# Mutating a Minibinder Against a Phosphoesterase

The target is a phosphoesterase from Pseudomonadota.

Target sequence: MGARGAARQGLTPSGRRGHTRKPGRHRLDSDRIGVISDTHGLLRPEALAALAGVGHILHGGDISDPAHLDRLARIAPLHAIRGNVDRGDWADALPETRTITLAGMQIYMIHDLKALDFDPAARGIDVVISGHSHAPRIAEEGGVLYLNPGAAGRRRFRLPITLAYLWAENGRPRAELHPLPV

Starting binder sequence: MLTTKEIKKKISEMKKKGDVMLLVEGNYLWIILVDKNGGVDDYEKIPLTKEQKKYFEKVVKEYNKEKKKQ

Predicted structure:
């Protein structure tokens, strides 16, 4: 119903104050989700430092050491899936895939992205978390954010050691890769 | 809330167990025990008062500076 009376002051959109999101101010740590994967039996102190304030932790699998689940869970609420190398009773208790709602985002977790056999957008999935390849990646396809945080454990030949942060910004998922200083 | 003296005692006790990494994040001091393979063995998360946070931020900065010289 309203008439277009906007900008009676003659200001153009380019003159907007929309740059109040100044660089040098990160999201509040409690609003961020820590995304870690492929630790393969080494939980690095640098990873703990990077996760120390996140509101949730997602582990994409290939954990190898169940004690690391306990250590991560003491940092923040932990949601983990089983990876290819996870064996034993503790691993059998982990799901191979998981759908979880955090910060209004529908997040699907699957260790090997090649095993994804449905269209995530058609199921209302906003984010797909994967691991396995150890290759960090952020991509957006069909309205879905695909995030592989990379491997946070032992160094693989030529691959960086990384984890990621995930958060909702104005109702949309955002992610950032975080190389560990190792 | 622990006193500053008690927190420093907890740092000393953890150092007796092995290599320690310190971090101030949020309103907490994190005392991280690092094992011989370079991984997290254990840690403590100690809440800090506003005044303690300012103090331990300086302590941790100096501690990390000293470890870099090794």
């Amino acid at each position: 119903m309203g008439a277009r009376g906007a900008a009676r002051q003659g200001l153009t959109p380019s003159g907007r104050r929309g740059h109040t999101r100044k660089p040098g101010r990160h999201r509040l740590d409690s609003d961020r989700i820590g995304v870690i994967s492929d630790t393969h039996g080494l939980l690095r102190p640098e990873a703990l430092a990077a996760l120390a304030g996140v509101g949730h932790i997602l582990h994409g699998g290939d954990i190898s050491d169940p004690a690391h689940l306990d250590r991560l869970a003491r940092i923040a609420p932990l949601h983990a899936i089983r990876g290819n190398v996870d064996r034993g009773d503790w691993a059998d208790a982990l799901p191979e895939t998981r759908t979880i709602t955090l910060a209004g985002m529908q997040i699907y977790m699957i260790h090997d992205l090649k095993a994804l056999d449905f269209d995530p957008a058609a199921r209302g999935i906003d984010v797909v978390i994967s691991g396995h390849s150890h290759a960090p990646r952020i991509a957006e396809e069909g309205g879905v954010l695909y995030l592989n945080p990379g491997a946070a454990g032992r160094r693989r030949f030529r691959l960086p050691i990384t984890l990621a942060y995930l958060w909702a910004e104005n109702g949309r998922p955002r992610a950032e890769l975080h190389p560990l200083p190792v | 809330m622990l006193t500053t003296k008690e927190i420093k005692k907890k740092i000393s006790e953890m150092k007796k167990k092995g290599d320690v990494m310190l971090l101030v994040e949020g309103n907490y001091l994190w005392i991280i025990l690092v094992d011989k393979n370079g991984g997290v063995d254990d840690y403590e998360k100690i809440p800090l008062t506003k005044e303690q946070k300012k103090y331990f931020e300086k302590v941790v900065k100096e501690y990390n500076k000293e470890k870099k010289k090794q």

All structures and binding changes here are computed predictions, and none has been checked by experiment.

## 1. Gly39→Leu

Gly39, in a binder loop, grazes the target's Leu42, Leu43 and Pro45. Say we engineer Gly39→Leu into the starting binder. Gain, loss, or no real change in binding?

Prediction: A large loss, so the starting design remains the current lead. The candidate has no reliable placement on the target. Leucine may be too bulky here, or the loop may need glycine's backbone freedom.

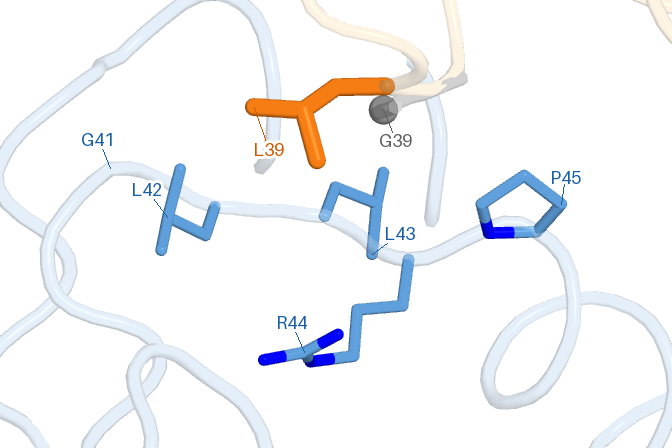
Gly39→Leu, with the old residue in gray, the new one in orange, and target residues including Leu42, Leu43 and Pro45 in blue. These views use one predicted model apiece and draw its polar contacts as dashes; the text counts only contacts that most of the models share.

## 2. Asp41→Gln and Asp42→Ser

On the binder's third strand, the backbone of Asp41 hydrogen-bonds to target Arg71, and Asp42 forms a salt bridge with target Arg74. How would you characterise the binding outcome of Asp41→Gln with Asp42→Ser?

Prediction: Impaired binding, and the current lead stays. How the candidate docks is uncertain. Removing negative charge beside the target's arginines plausibly weakens attraction, though neither mutation can be blamed alone.

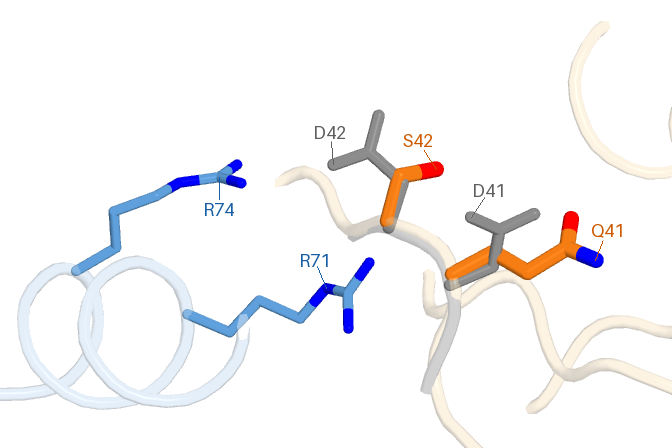
Asp41→Gln and Asp42→Ser, laid onto the earlier pose beside target Arg71 and Arg74.

## 3. Met21→Gln and Glu25→Met

On the binder's first strand, Met21 rests against target Pro45 and Glu25 against target Ala52. Suppose we introduce Met21→Gln and Glu25→Met. What happens to binding?

Prediction: Binding decreases sharply, and both mutations are dropped. No dependable complex emerges. Polar glutamine may cover the proline ring less well than methionine, but its effect cannot be separated from the change at position 25.

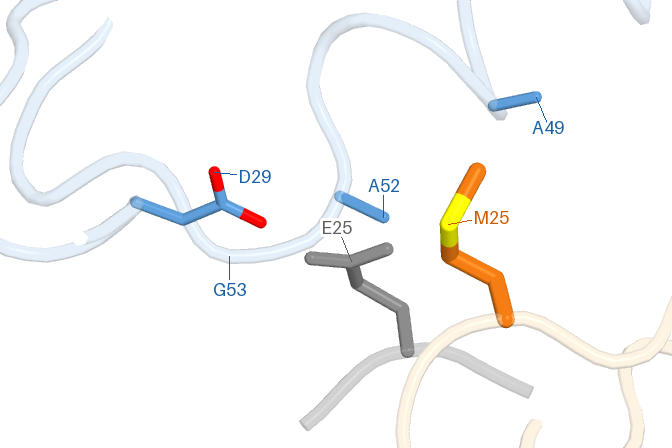
Glu25→Met near target Asp29, Ala49, Ala52 and Gly53.

## 4. Gly38→Ala and Val40→Ser

In the binder loop, Gly38 brushes target Leu42, Arg44 and Pro45. Val40 nestles against target Leu43, Pro45 and Leu48, while its backbone hydrogen-bonds to Arg71 and to the backbone of Leu43. Do Gly38→Ala and Val40→Ser improve complementarity with the target?

Prediction: No, binding worsens greatly, and the current lead holds. The binder's position becomes unclear. Serine probably suits this hydrophobic patch poorly, and alanine may also restrict the loop.

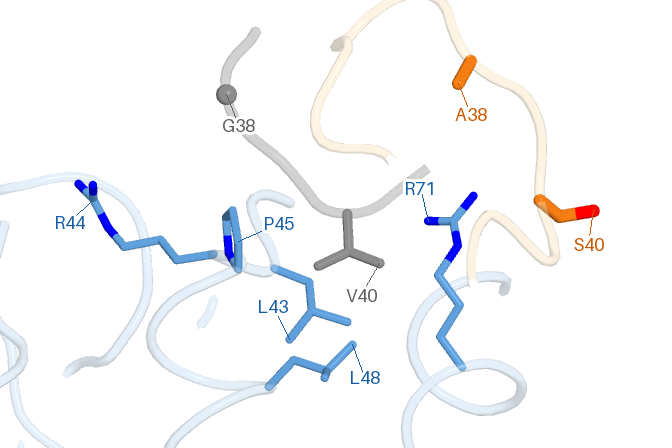
Gly38→Ala and Val40→Ser, overlaid on the earlier pose near target Leu43, Pro45, Leu48 and Arg71.

## 5. Asp41→Pro

Binder Asp41 reaches target Arg71 through a backbone hydrogen bond. Say we engineer in Asp41→Pro. Gain, loss, or no real change in binding?

Prediction: A loss, so aspartate stays. The candidate yields no trustworthy contacts. Proline constrains the backbone and lacks an amide hydrogen, so it may distort the start of the third strand.

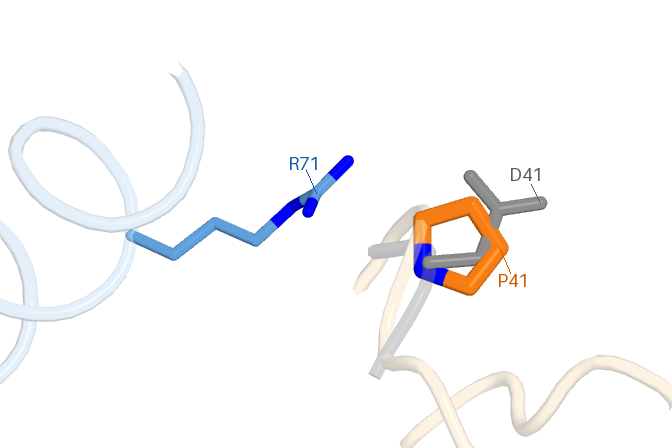
Asp41→Pro, superimposed on the earlier pose beside target Arg71.

## 6. Gly39→Pro and Val40→Ala

Binder Gly39 skims target Leu42, Leu43 and Pro45, while Val40 supplies backbone hydrogen bonds and covers target Leu43, Pro45 and Leu48. What binding outcome do you expect from Gly39→Pro with Val40→Ala?

Prediction: Severely impaired binding, leaving the current lead in place. No convincing docked arrangement appears. Proline could reshape the loop, and alanine offers less hydrophobic surface than valine; either or both may matter.

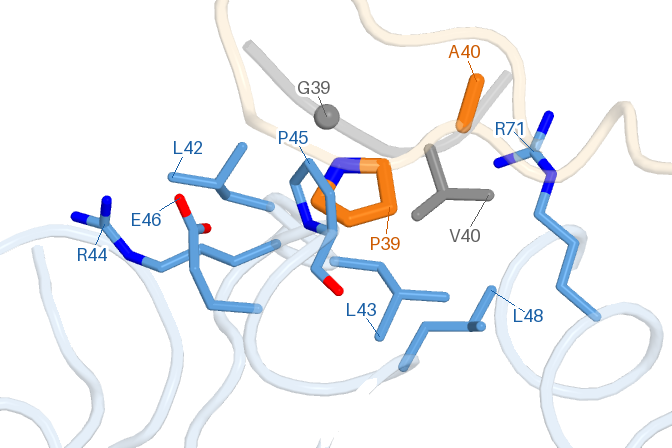
Gly39→Pro and Val40→Ala, laid onto the earlier pose near target Leu42, Leu43, Pro45 and Leu48.

## 7. Val34→Leu and Gly39→Asn

Val34, on the binder's second strand, leans on target Pro45, which Gly39 also lightly touches. Suppose we introduce Val34→Leu and Gly39→Asn. What happens to binding?

Prediction: Binding decreases steeply, and neither mutation is kept. The binding geometry is unresolved. Every candidate replacing Gly39 fares badly, which casts suspicion on asparagine, although leucine's shape may also fit poorly at position 34.

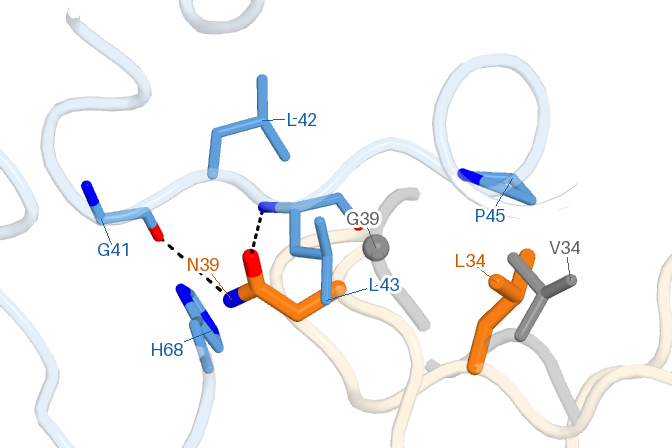
Val34→Leu and Gly39→Asn near target Leu42, Leu43, Pro45 and His68.

## 8. Tyr43→Glu

Tyr43, on the binder's third strand, lies against target Leu48, Arg71 and Arg74. Its side chain hydrogen-bonds to the backbone of Arg71, and its own backbone to Arg74. Does Tyr43→Glu improve complementarity at the interface?

Prediction: No, binding worsens greatly, and the candidate is set aside. It finds no well-defined seat on the target. Despite the nearby positive charges, this position probably needs nonpolar surface against Leu48 and the arginines' hydrocarbon stems.

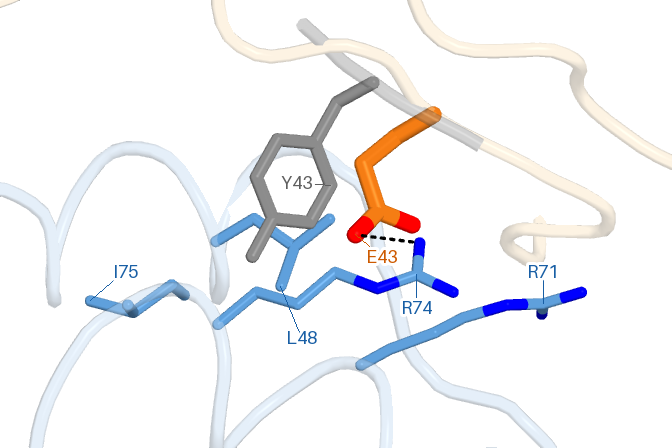
Tyr43→Glu among target Leu48, Arg71, Arg74 and Ile75.

## 9. Glu25→Arg

Binder Glu25 sits against target Ala52. Say we engineer in Glu25→Arg. Gain, loss, or no real change in binding?

Prediction: A gain, and this candidate becomes the current lead. Arg25 keeps the Ala52 contact and adds a hydrogen bond to the backbone of target Ala49. The likely advantage is that arginine can donate a hydrogen bond to a backbone carbonyl, which glutamate cannot.

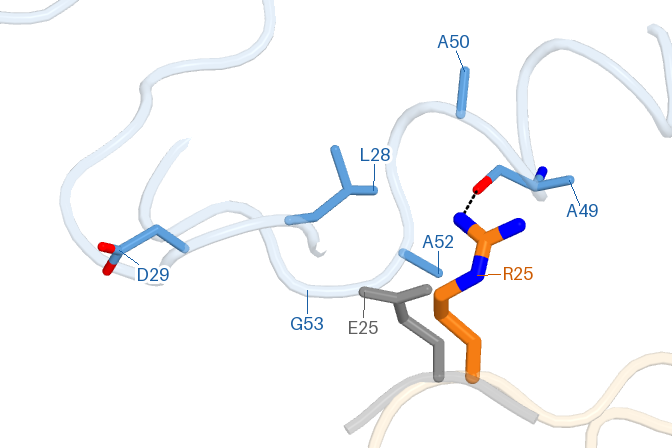
Glu25→Arg near target Asp29, Ala49, Ala52 and Gly53.

## 10. Tyr43→Val

In the current lead, Tyr43 contacts target Leu48, Arg71 and Arg74 and hydrogen-bonds to the backbones of Arg71 and Ile75. How would you characterise the binding outcome of Tyr43→Val?

Prediction: Improved binding, so Val43 joins Arg25 in the current lead. Valine gives up tyrosine's side-chain hydrogen bonds but keeps its packing partners, and its backbone bonds to Arg74.

Elsewhere, binder Arg25 gains a hydrogen bond to the backbone of target Ala52, Ile32 meets target Pro45, and Val40 settles against target Arg71, while Trp30 loses touch with target Leu48. A compact, strand-favoring side chain may let the whole sheet sit more comfortably.

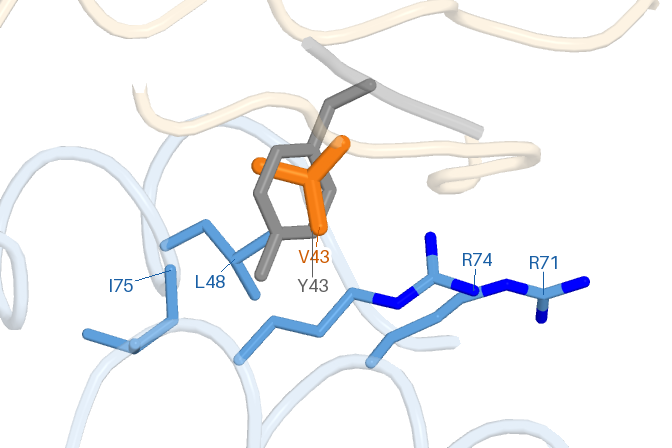
Tyr43→Val among target Leu48, Arg71, Arg74 and Ile75.

## 11. Leu23→Thr and Ile32→Val

Leu23, on the binder's first strand, touches target Ala49, and Ile32, on the second, touches target Pro45. Suppose we introduce Leu23→Thr and Ile32→Val. What happens to binding?

Prediction: Binding decreases sharply, and the current lead is unchanged. The candidate cannot be placed with certainty. Both side chains shrink and one becomes polar, which together may leave gaps in the hydrophobic contact.

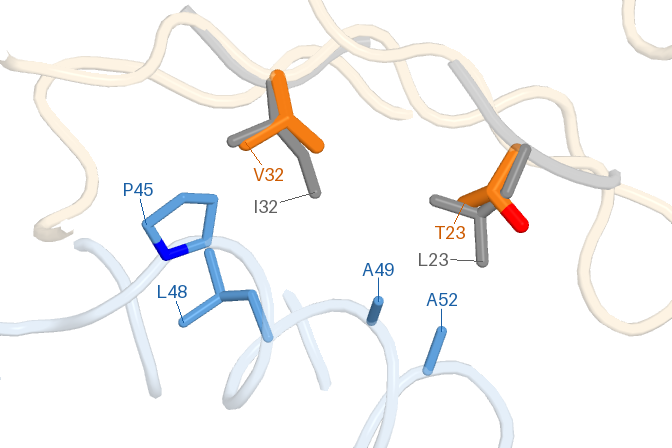
Leu23→Thr and Ile32→Val, overlaid on the earlier pose near target Pro45, Leu48, Ala49 and Ala52.

## 12. Lys45→Gln

Lys45, on the binder's third strand, makes only glancing contact with target Arg74 and Ile75. Does Lys45→Gln improve complementarity with the target?

Prediction: No, binding worsens greatly, so lysine stays. Gln45 grazes only Arg74. Binder Val43 loses its packing against target Arg71, while Arg25 gains a salt bridge with target Asp29. These mixed changes do not explain so large a drop.

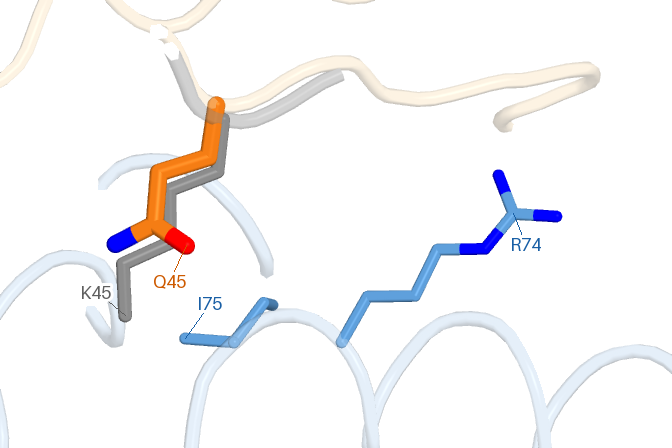
Lys45→Gln beside target Arg74 and Ile75.

## 13. Val40→Lys

Binder Val40 now presses against target Leu43, Pro45, Leu48 and Arg71, with backbone hydrogen bonds to Leu43 and Arg71. Say we engineer in Val40→Lys. Gain, loss, or no real change in binding?

Prediction: A large loss, and valine is retained. Lys40 makes no lasting target contact, and the binder shifts. Its Trp30 reaches target Gly53, but Arg25, Ile32 and Val43 come away from target Ala52, Pro45 and Leu48, respectively. A long, charged side chain seems unable to replace this hydrophobic anchor.

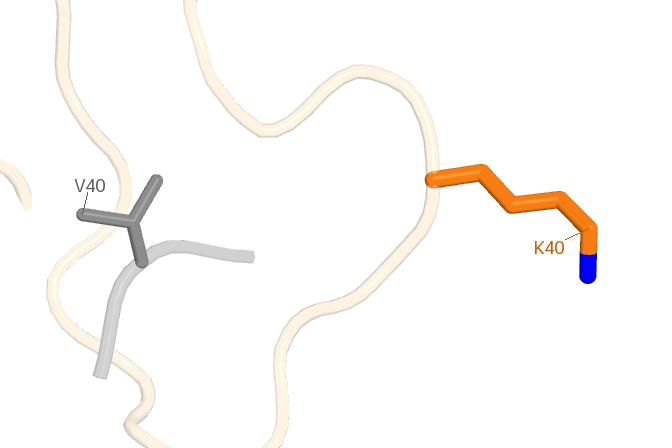
Val40→Lys, with the old binder laid onto the new pose and no target residue near enough to draw.

## 14. Trp30→Tyr and Val34→Ile

On the binder's second strand, Trp30 lies against target Ala52 and Ile75, and Val34 against target Pro45. What binding outcome do you expect from Trp30→Tyr with Val34→Ile?

Prediction: Greatly improved binding, and both mutations enter the current lead. Tyr30 keeps tryptophan's partners and adds a hydrogen bond to the backbone of target Gly53. Ile34 still covers Pro45, and binder Asp42 gains a salt bridge with target Arg71. Tyrosine's hydroxyl and isoleucine's larger, still β-branched side chain may both help, but their contributions cannot be separated.

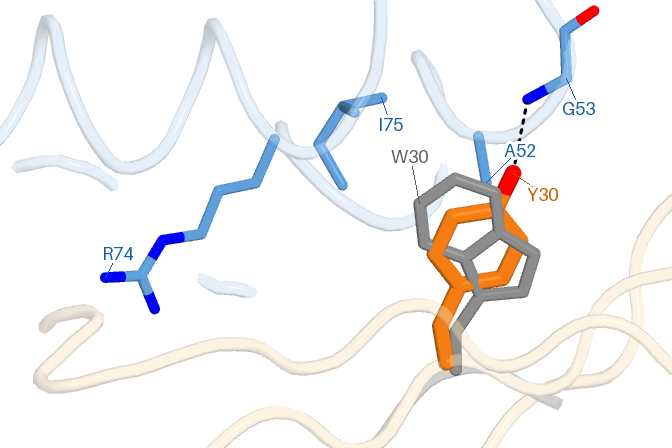
Trp30→Tyr near target Ala52, Gly53, Arg74 and Ile75.

## 15. Asp42→Lys

Binder Asp42 forms salt bridges with target Arg71 and Arg74. Suppose we introduce Asp42→Lys. What happens to binding?

Prediction: Binding decreases steeply, and the current lead stands. No credible bound arrangement emerges. Reversing the charge probably turns attraction to the arginines into repulsion.

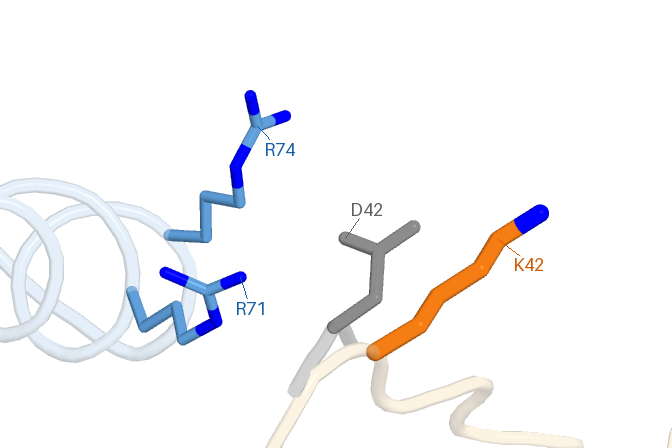
Asp42→Lys beside target Arg71 and Arg74.

## What the predictions favor

The best design is candidate 14, which carries Glu25→Arg, Trp30→Tyr, Val34→Ile and Tyr43→Val. Its interface is modelled with confidence, and it is predicted to bind far better than the start.

Final binder sequence: MLTTKEIKKKISEMKKKGDVMLLVRGNYLYIILIDKNGGVDDVEKIPLTKEQKKYFEKVVKEYNKEKKKQ

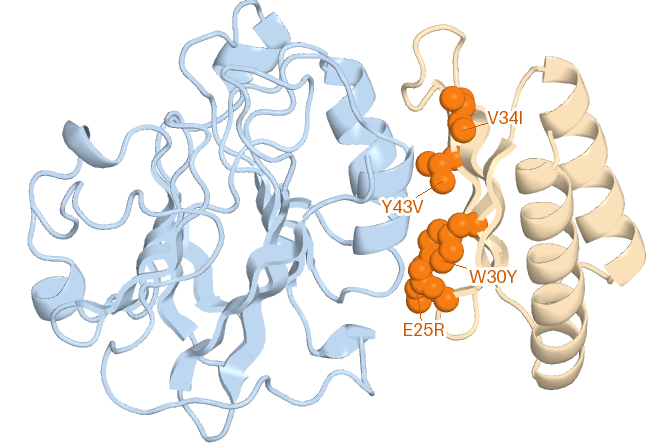
The final complex, with the target in pale blue, the binder in pale orange, and side chains that differ from the start as orange spheres.

The predictions favor a hydrophobic binder face, with Met21, Leu23, Ile32 and Ile34 covering target Pro45, Leu48 and Ala49. Compact nonpolar side chains suit binder positions 40 and 43, where valines pack around target Leu48 and Arg71 and hydrogen-bond through their backbones to target Leu43 and Arg74, respectively.

Around that face, they favor donors that reach the target's backbone: binder Arg25 to Ala49, Tyr30 to Gly53 and, in the final model, Lys45 to Ile75. Binder position 42 is best left acidic, facing target Arg71 and Arg74.

They disfavor replacing binder Gly39, or placing lysine at 40 or 42, proline at 41, glutamate at 43 or glutamine at 45. Smaller or more polar residues at 21, 23, 32 and 40 also look risky, although that evidence comes from paired mutations.